Researcher: How can a small helical binder cover a β-sheet face that mixes greasy side chains with polar and positively charged ones? That is the problem posed by this DUF5655 domain-containing protein from Taibaiella.

The target is: MQNNVTDTALIDAFKAGKSSHSLALFDHLLNICGSIGGTRLYPTKTMIGIGKGDKATVWITQIGKNFVHIVLPFSQAYTDNLCFQKIAQVPGQLQYNHHLRIFNNADLNEEIRHFLRLALDTTPASG

The starting minibinder is: MDLVEDLEREAEKVTMNDDQREFFDDIIEDMKELQEQLATGSSSDSPEMLRIMIYVKYSVLSWLLEELQ

In silico complex, binder last:
Amino acid sequence: MQNNVTDTALIDAFKAGKSSHSLALFDHLLNICGSIGGTRLYPTKTMIGIGKGDKATVWITQIGKNFVHIVLPFSQAYTDNLCFQKIAQVPGQLQYNHHLRIFNNADLNEEIRHFLRLALDTTPASG
Amino acid sequence: MDLVEDLEREAEKVTMNDDQREFFDDIIEDMKELQEQLATGSSSDSPEMLRIMIYVKYSVLSWLLEELQ
């Protein structure tokens, strides 16, 4: 879901020059997040956010050679779930970045979809 | 804490190919811009959103450097 012409340019730049395999993964991920409902894209120069309202809580940080890299910034670490390739606490902060690399559509399984919904349904903290 | 200085210091310890260097440098430039926006209040994004963006980018680059060591 896009908000304006500037957003389109940012998304196009993020996708430029990427392999057809990785772009298909990116599109599949966007379709999954869109199916949760009420979501919008939050594109920036170097990554694409996805969220509800004015906050983005799912971050696509890289379209790689044969993968898409996703970061879910939660306020707690979900260490009982092996789906995350890395969980990294930002030094001195209550932000735990949960890293996922998706190489095939099948990698976006029920467990990952659960965490995408969890991230997208999180109420943004007032700032 | 200066997250960019930390990443640049760690980057001196690894060898990056051209694609990795470009990826690293682009994200570093973006992080510096976001840090400036946070410090000056010049962004339409909230301080909370700016911090999340900075922290996500830090984490991505930190992991890249770990994989290269």
């Amino acid at each position: 879901m896009q908000n304006n012409v500037t957003d389109t340019a940012l998304i196009d730049a993020f996708k430029a020059g990427k392999s057809s395999h990785s772009l298909a993964l990116f599109d599949h991920l966007l379709n999954i997040c869109g199916s949760i409902g009420g979501t919008r894209l939050y594109p920036t120069k170097t990554m694409i956010g996805i969220g509800k309202g004015d906050k983005a809580t799912v971050w696509i940080t890289q379209i790689g050679k044969n993968f898409v890299h996703i970061v879910l910034p939660f306020s707690q670490a979900y260490t009982d779930n092996l789906c995350f390739q890395k969980i990294a606490q930002v030094p001195g902060q209550l932000q735990y970045n949960h890293h996922l690399r998706i190489f095939n559509n099948a990698d976006l399984n029920e467990e990952i979809r659960h965490f995408l919904r969890l991230a997208l349904d999180t109420t943004p903290a007032s700032g | 804490m200066d997250l960019v200085e930390d990443l640049e210091r760690e980057a001196e310890k690894v060898t990056m190919n051209d694609d990795q260097r470009e990826f690293f440098d682009d994200i570093i430039e973006d992080m510096k811009e976001l840090q400036e926006q946070l410090a000056t209040g010049s962004s339409s994004d909230s301080p909370e959103m700016l911090r999340i963006m900075i922290y996500v980018k830090y984490s991505v680059l930190s992991w890249l450097l770990e994989e290269l060591q």

Modeller: All structures and binding effects here come from computational prediction, with no laboratory measurement behind them. The binder lays helix 3 across the sheet, while helix 2 meets the target loop holding K45 and T46. Each mutant is compared with the reference, the best design so far.

Researcher: What does I52F do in the binder's helix 3?

Modeller: Predicted affinity is much lower. I52 rests against the target's W59, whereas phenylalanine leaves it for target K55 and Q95. The larger ring probably cannot settle where the branched side chain fits.

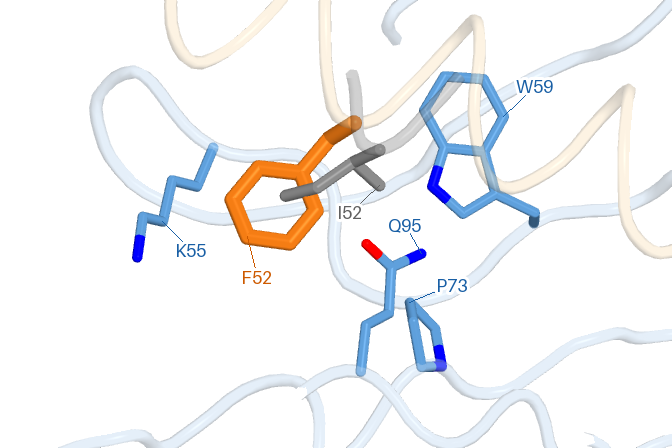
I52F beside target K55, W59, P73 and Q95, with the old side chain gray, the new one orange and target residues blue. Here and below, any dashes link polar atoms that lie close in one sampled model; some don't hold up in repeat predictions, and the text doesn't count them.

Researcher: And V56W, one helical turn along?

Modeller: The model finds binding far less likely. Valine nestles among the target's M47, W59, V71 and P73, and with tryptophan the binder has no reliable placement. That suggests a hydrophobic hollow too small for an indole.

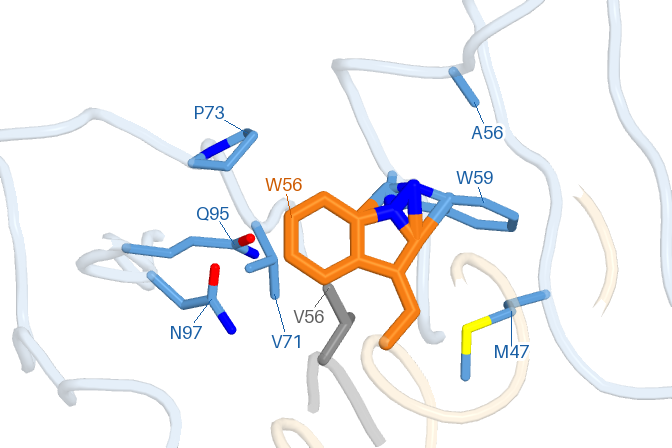
V56W with target M47, W59, V71 and P73.

Researcher: What about W63Y, further down that helix?

Modeller: Predicted affinity is higher, and this becomes the reference. Tyrosine lies against the same target residues as tryptophan: H69, Q85, K86 and H99. A smaller ring with a hydroxyl may suit these polar surroundings, though the contacts alone do not explain the gain.

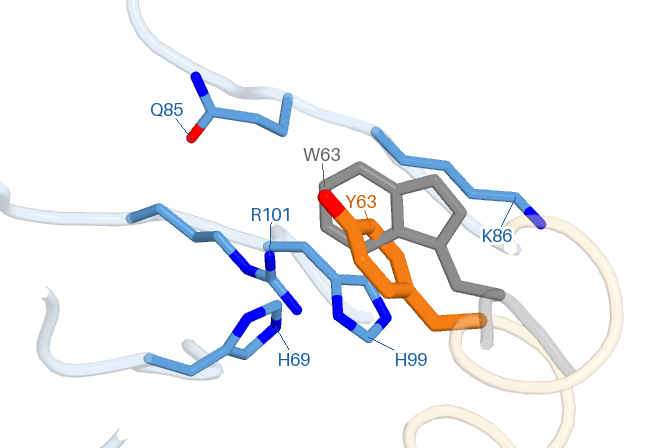
W63Y with target H69, Q85, K86 and H99.

Researcher: How does E48D fare, near the start of helix 3?

Modeller: Predicted affinity is essentially unchanged, so the reference stays. Glutamate forms a salt bridge with target K55, while the shorter aspartate finds no lasting partner. The bridge seems to contribute little.

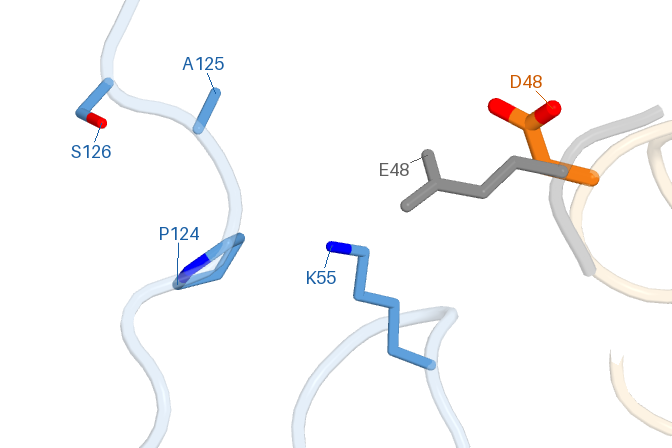
E48D near target K55.

Researcher: What happens with M53K?

Modeller: By the model, it is about as likely to bind, and methionine stays. Lysine keeps methionine's contact with target W59 and also reaches target T44. Its hydrocarbon stem can presumably stand in for the nonpolar chain.

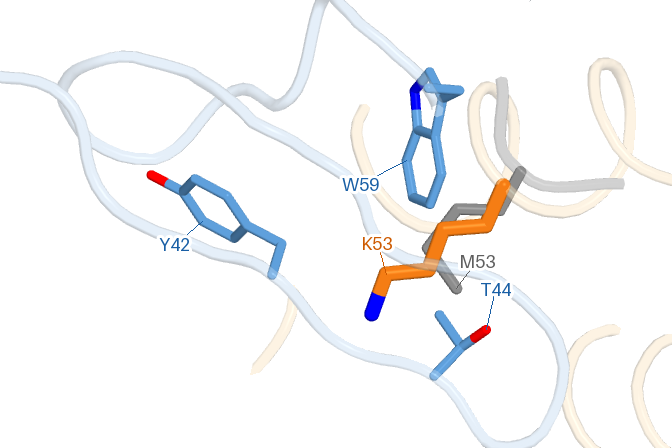
M53K with target T44 and W59.

Researcher: And E48S, which removes that position's charge?

Modeller: Predicted affinity holds level, and the substitution is not kept. Serine gives up the bridge to target K55 without a stable replacement. Together with the aspartate, this suggests that neither reach nor charge matters much here.

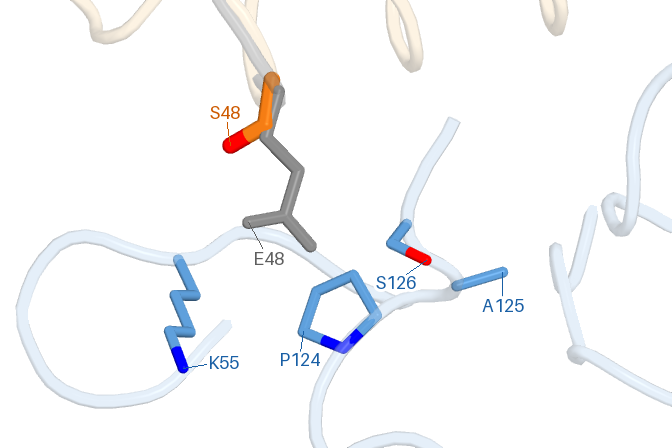
E48S near target K55.

Researcher: What does E66A do at the far end of helix 3?

Modeller: It makes no real difference to predicted affinity, so E66 remains. The salt bridge to target K86 disappears, and alanine only grazes that lysine. Water competes for exposed ion pairs, which may explain why this one is dispensable.

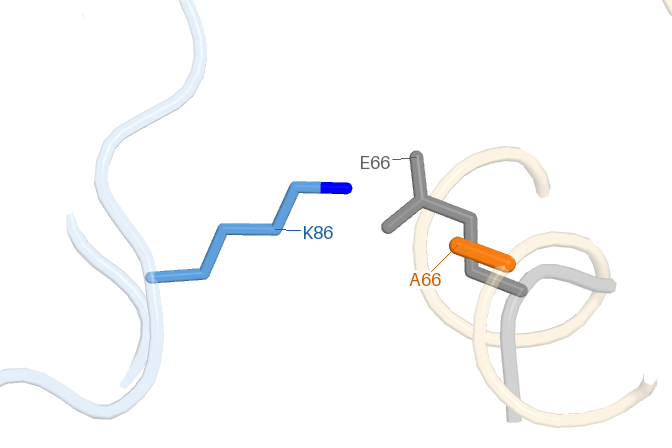
E66A beside target K86.

Researcher: What about V60T, in the middle of that helix?

Modeller: This mutant is more likely to bind, by the model, and joins W63Y in the reference. Valine touches the target's M47 and T61, while threonine retains only M47. Swapping a methyl for a hydroxyl preserves the shape and may suit a partly polar spot, but no new hydrogen bond appears to account for the gain.

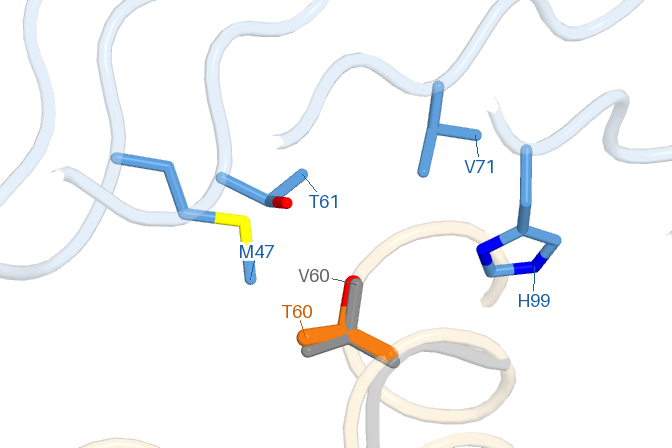
V60T with target M47 and T61.

Researcher: Over in helix 2, how does D30R turn out?

Modeller: Predicted affinity is sharply lower. Aspartate hydrogen-bonds to target T46; arginine still touches it but loses that bond and brings positive charge close to target K45. The binder's I27 also slips off the loop. Repulsion and the missing bond probably both count.

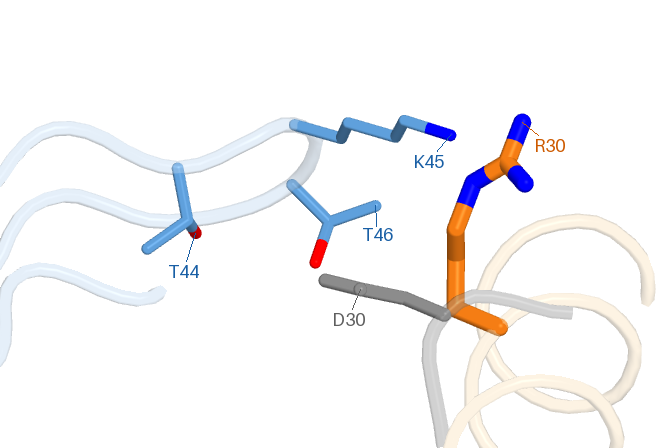
D30R with target K45 and T46.

Researcher: And D30H?

Modeller: Predicted affinity is much the same, so aspartate stays. Histidine preserves the hydrogen bond to target T46 and lies along target T44, K45 and T46. A negative charge appears optional if that bond survives.

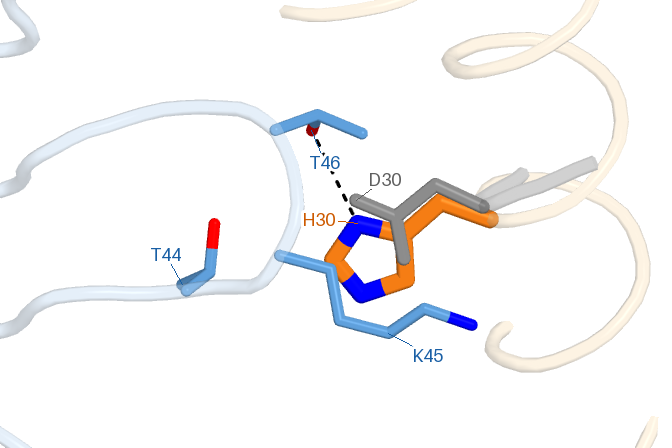
D30H with target T44, K45 and T46.

Researcher: What comes of K57W in helix 3?

Modeller: It is far less likely to bind, by the model. Lysine hydrogen-bonds to target T44 and T46 and rests on target M47. Tryptophan keeps the T46 bond and reaches target T61, but loses the T44 bond. The binder's I27 and T60 also leave target M47, so the bulky ring probably disturbs its neighbours' fit.

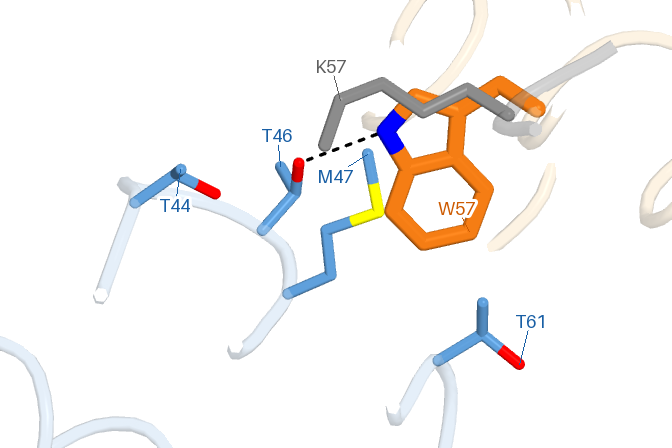
K57W with target T44, T46, M47 and T61.

Researcher: What does T60I do?

Modeller: Predicted affinity is lower. Isoleucine trades threonine's contact with target M47 for target T61 and H69, and the binder's K57 loses its bond to target T44. With threonine ahead of both valine and isoleucine, this spot seems to prefer something small and somewhat polar.

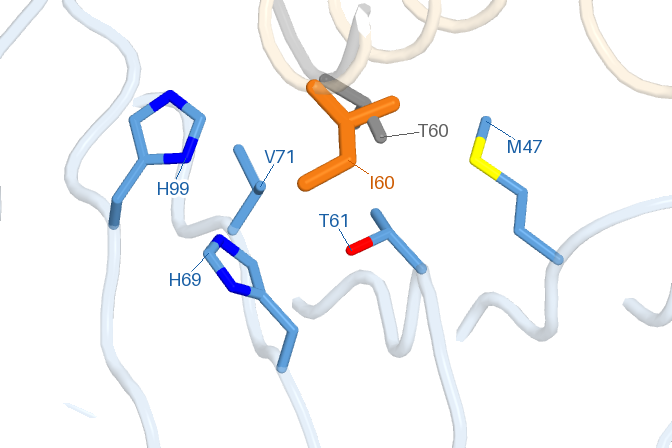
T60I with target M47, T61 and H69.

Researcher: How about D30E?

Modeller: Predicted affinity is higher, and E30 enters the reference alongside T60 and Y63. Glutamate keeps aspartate's hydrogen bond to target T46 and adds bonds to the backbone of target K45 and T46. The extra methylene apparently brings the carboxylate within reach of the loop's backbone NH groups.

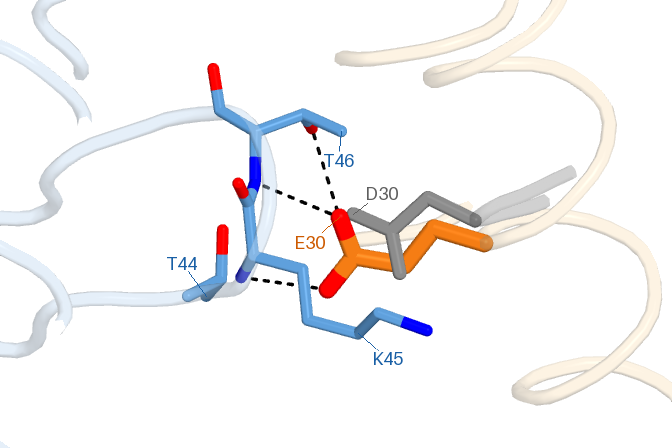
D30E with target K45 and T46.

Researcher: And E66Q?

Modeller: The model rates binding about equally likely, leaving the reference as it is. A hydrogen bond to target K86 replaces the salt bridge. As with alanine, losing this charge seems to cost little.

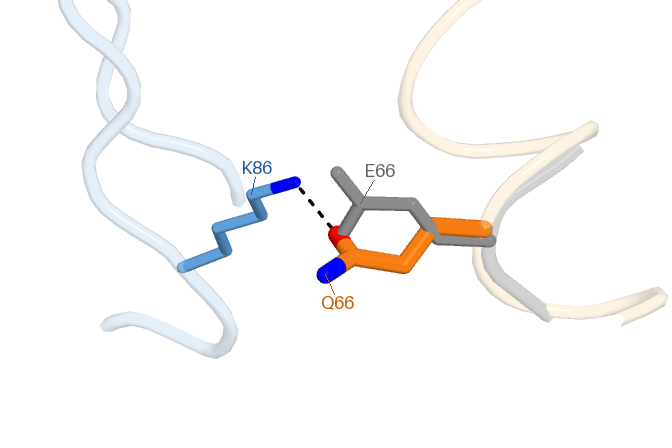
E66Q beside target K86.

Researcher: What is the effect of S59D in helix 3?

Modeller: The mutant is less likely to bind, by the model. Both serine and aspartate hydrogen-bond to target N97 and H99, but aspartate also presses on H99, and the binder's Y58 loses touch with target P91. Partly burying a larger, charged group may cost more than it returns.

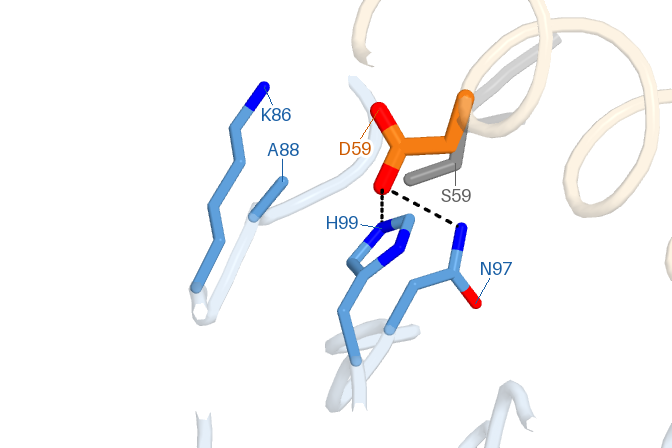
S59D with target N97 and H99.

Researcher: What about E30Q?

Modeller: Predicted affinity is far lower. Glutamine still lies against target K45 and T46, but all of glutamate's hydrogen bonds to them vanish. Since the two are nearly the same size, the carboxylate's strength as an acceptor is the likely difference.

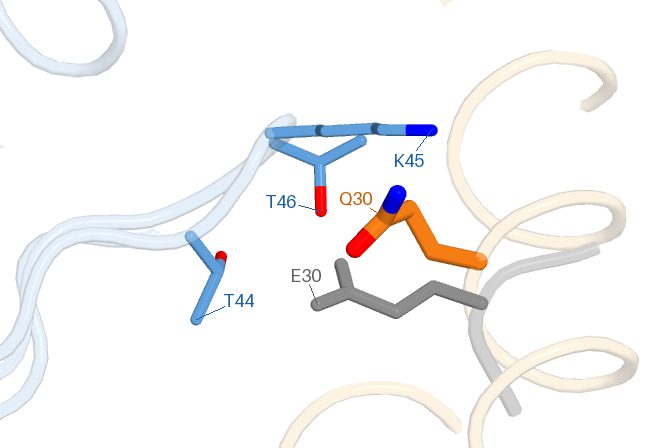
E30Q with target K45 and T46.

Researcher: How does E67I do, near the binder's C-terminus?

Modeller: Predicted affinity hardly moves, and glutamate is retained. Its salt bridge to target R101 gives way to a glancing contact from isoleucine. This looks like another peripheral charge pair of little weight.

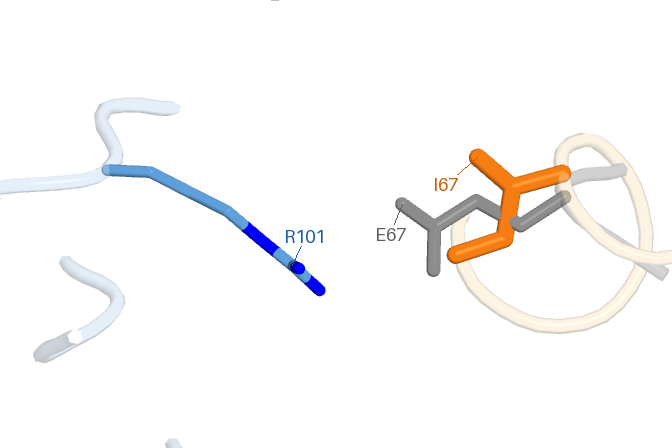
E67I beside target R101.

Researcher: And Y63T?

Modeller: By the model, binding becomes less likely. Threonine gains a hydrogen bond to target K86 but abandons target H69, Q85 and H99, which tyrosine covers. The new bond apparently cannot replace the ring's broad contact.

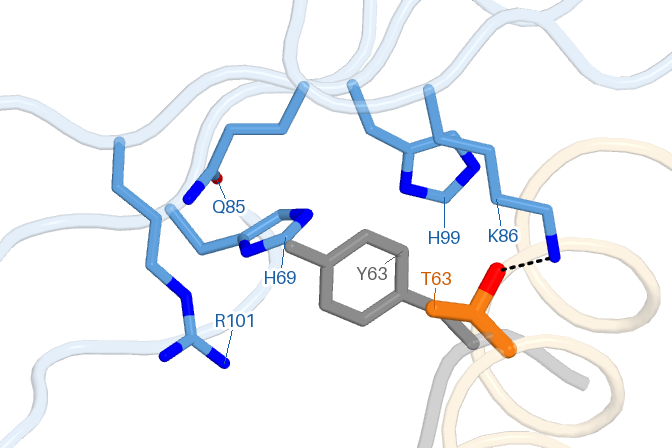
Y63T with target H69, Q85, K86 and H99.

Researcher: What happens with E30T?

Modeller: Predicted affinity is much lower. Threonine only brushes target K45 and T46, forming none of glutamate's hydrogen bonds, and the binder's K57 loses its bond to target T44. The short, branched side chain probably cannot reach far enough to hold the loop.

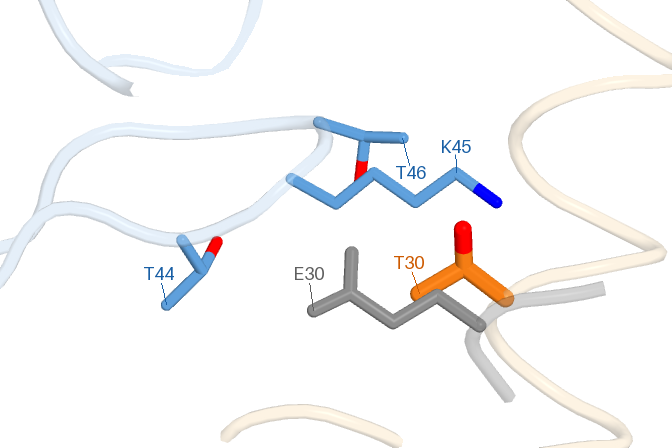
E30T with target T44, K45 and T46.

Researcher: Which design comes out best overall?

Modeller: The one carrying D30E+V60T+W63Y. Its predicted affinity is far higher than the starting design's, and its interface is modelled with confidence.

Its sequence is: MDLVEDLEREAEKVTMNDDQREFFDDIIEEMKELQEQLATGSSSDSPEMLRIMIYVKYSTLSYLLEELQ

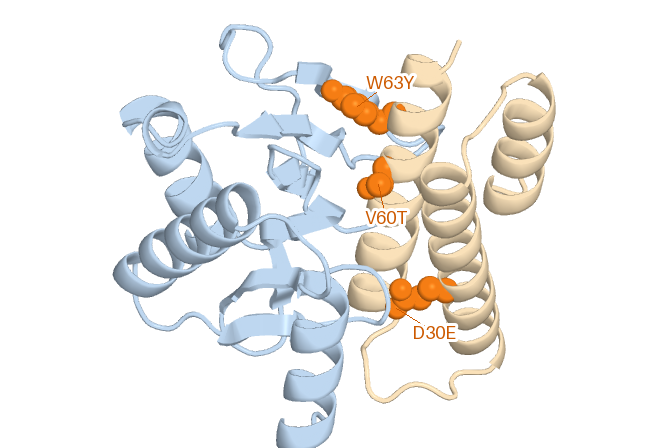
The whole final complex, with the target pale blue, the binder pale orange and side chains that differ from the start as orange spheres.

Researcher: So what does this target want from a binder?

Modeller: The predictions favor a close-fitting helix on the sheet and a hydrogen-bonded hold on the neighbouring loop. On the binder, that means modest branched hydrophobes at 52 and 56, with V56 seated among target W59, V71 and P73. They also favor a slender lysine at 57, serine at 59, threonine at 60 and an aromatic ring at 63, preferably tyrosine. Position 30 does best with glutamate, whose carboxylate reaches the backbone of target K45 and T46.

The salt bridges from binder positions 48, 66 and 67 each appear expendable, and 53 accepts lysine as well as methionine. The predictions argue against large aromatics at 52, 56 or 57, aspartate at 59, isoleucine at 60 and giving up the ring at 63. At 30, they disfavor arginine beside target K45, and any side chain that loses the hydrogen bond to target T46.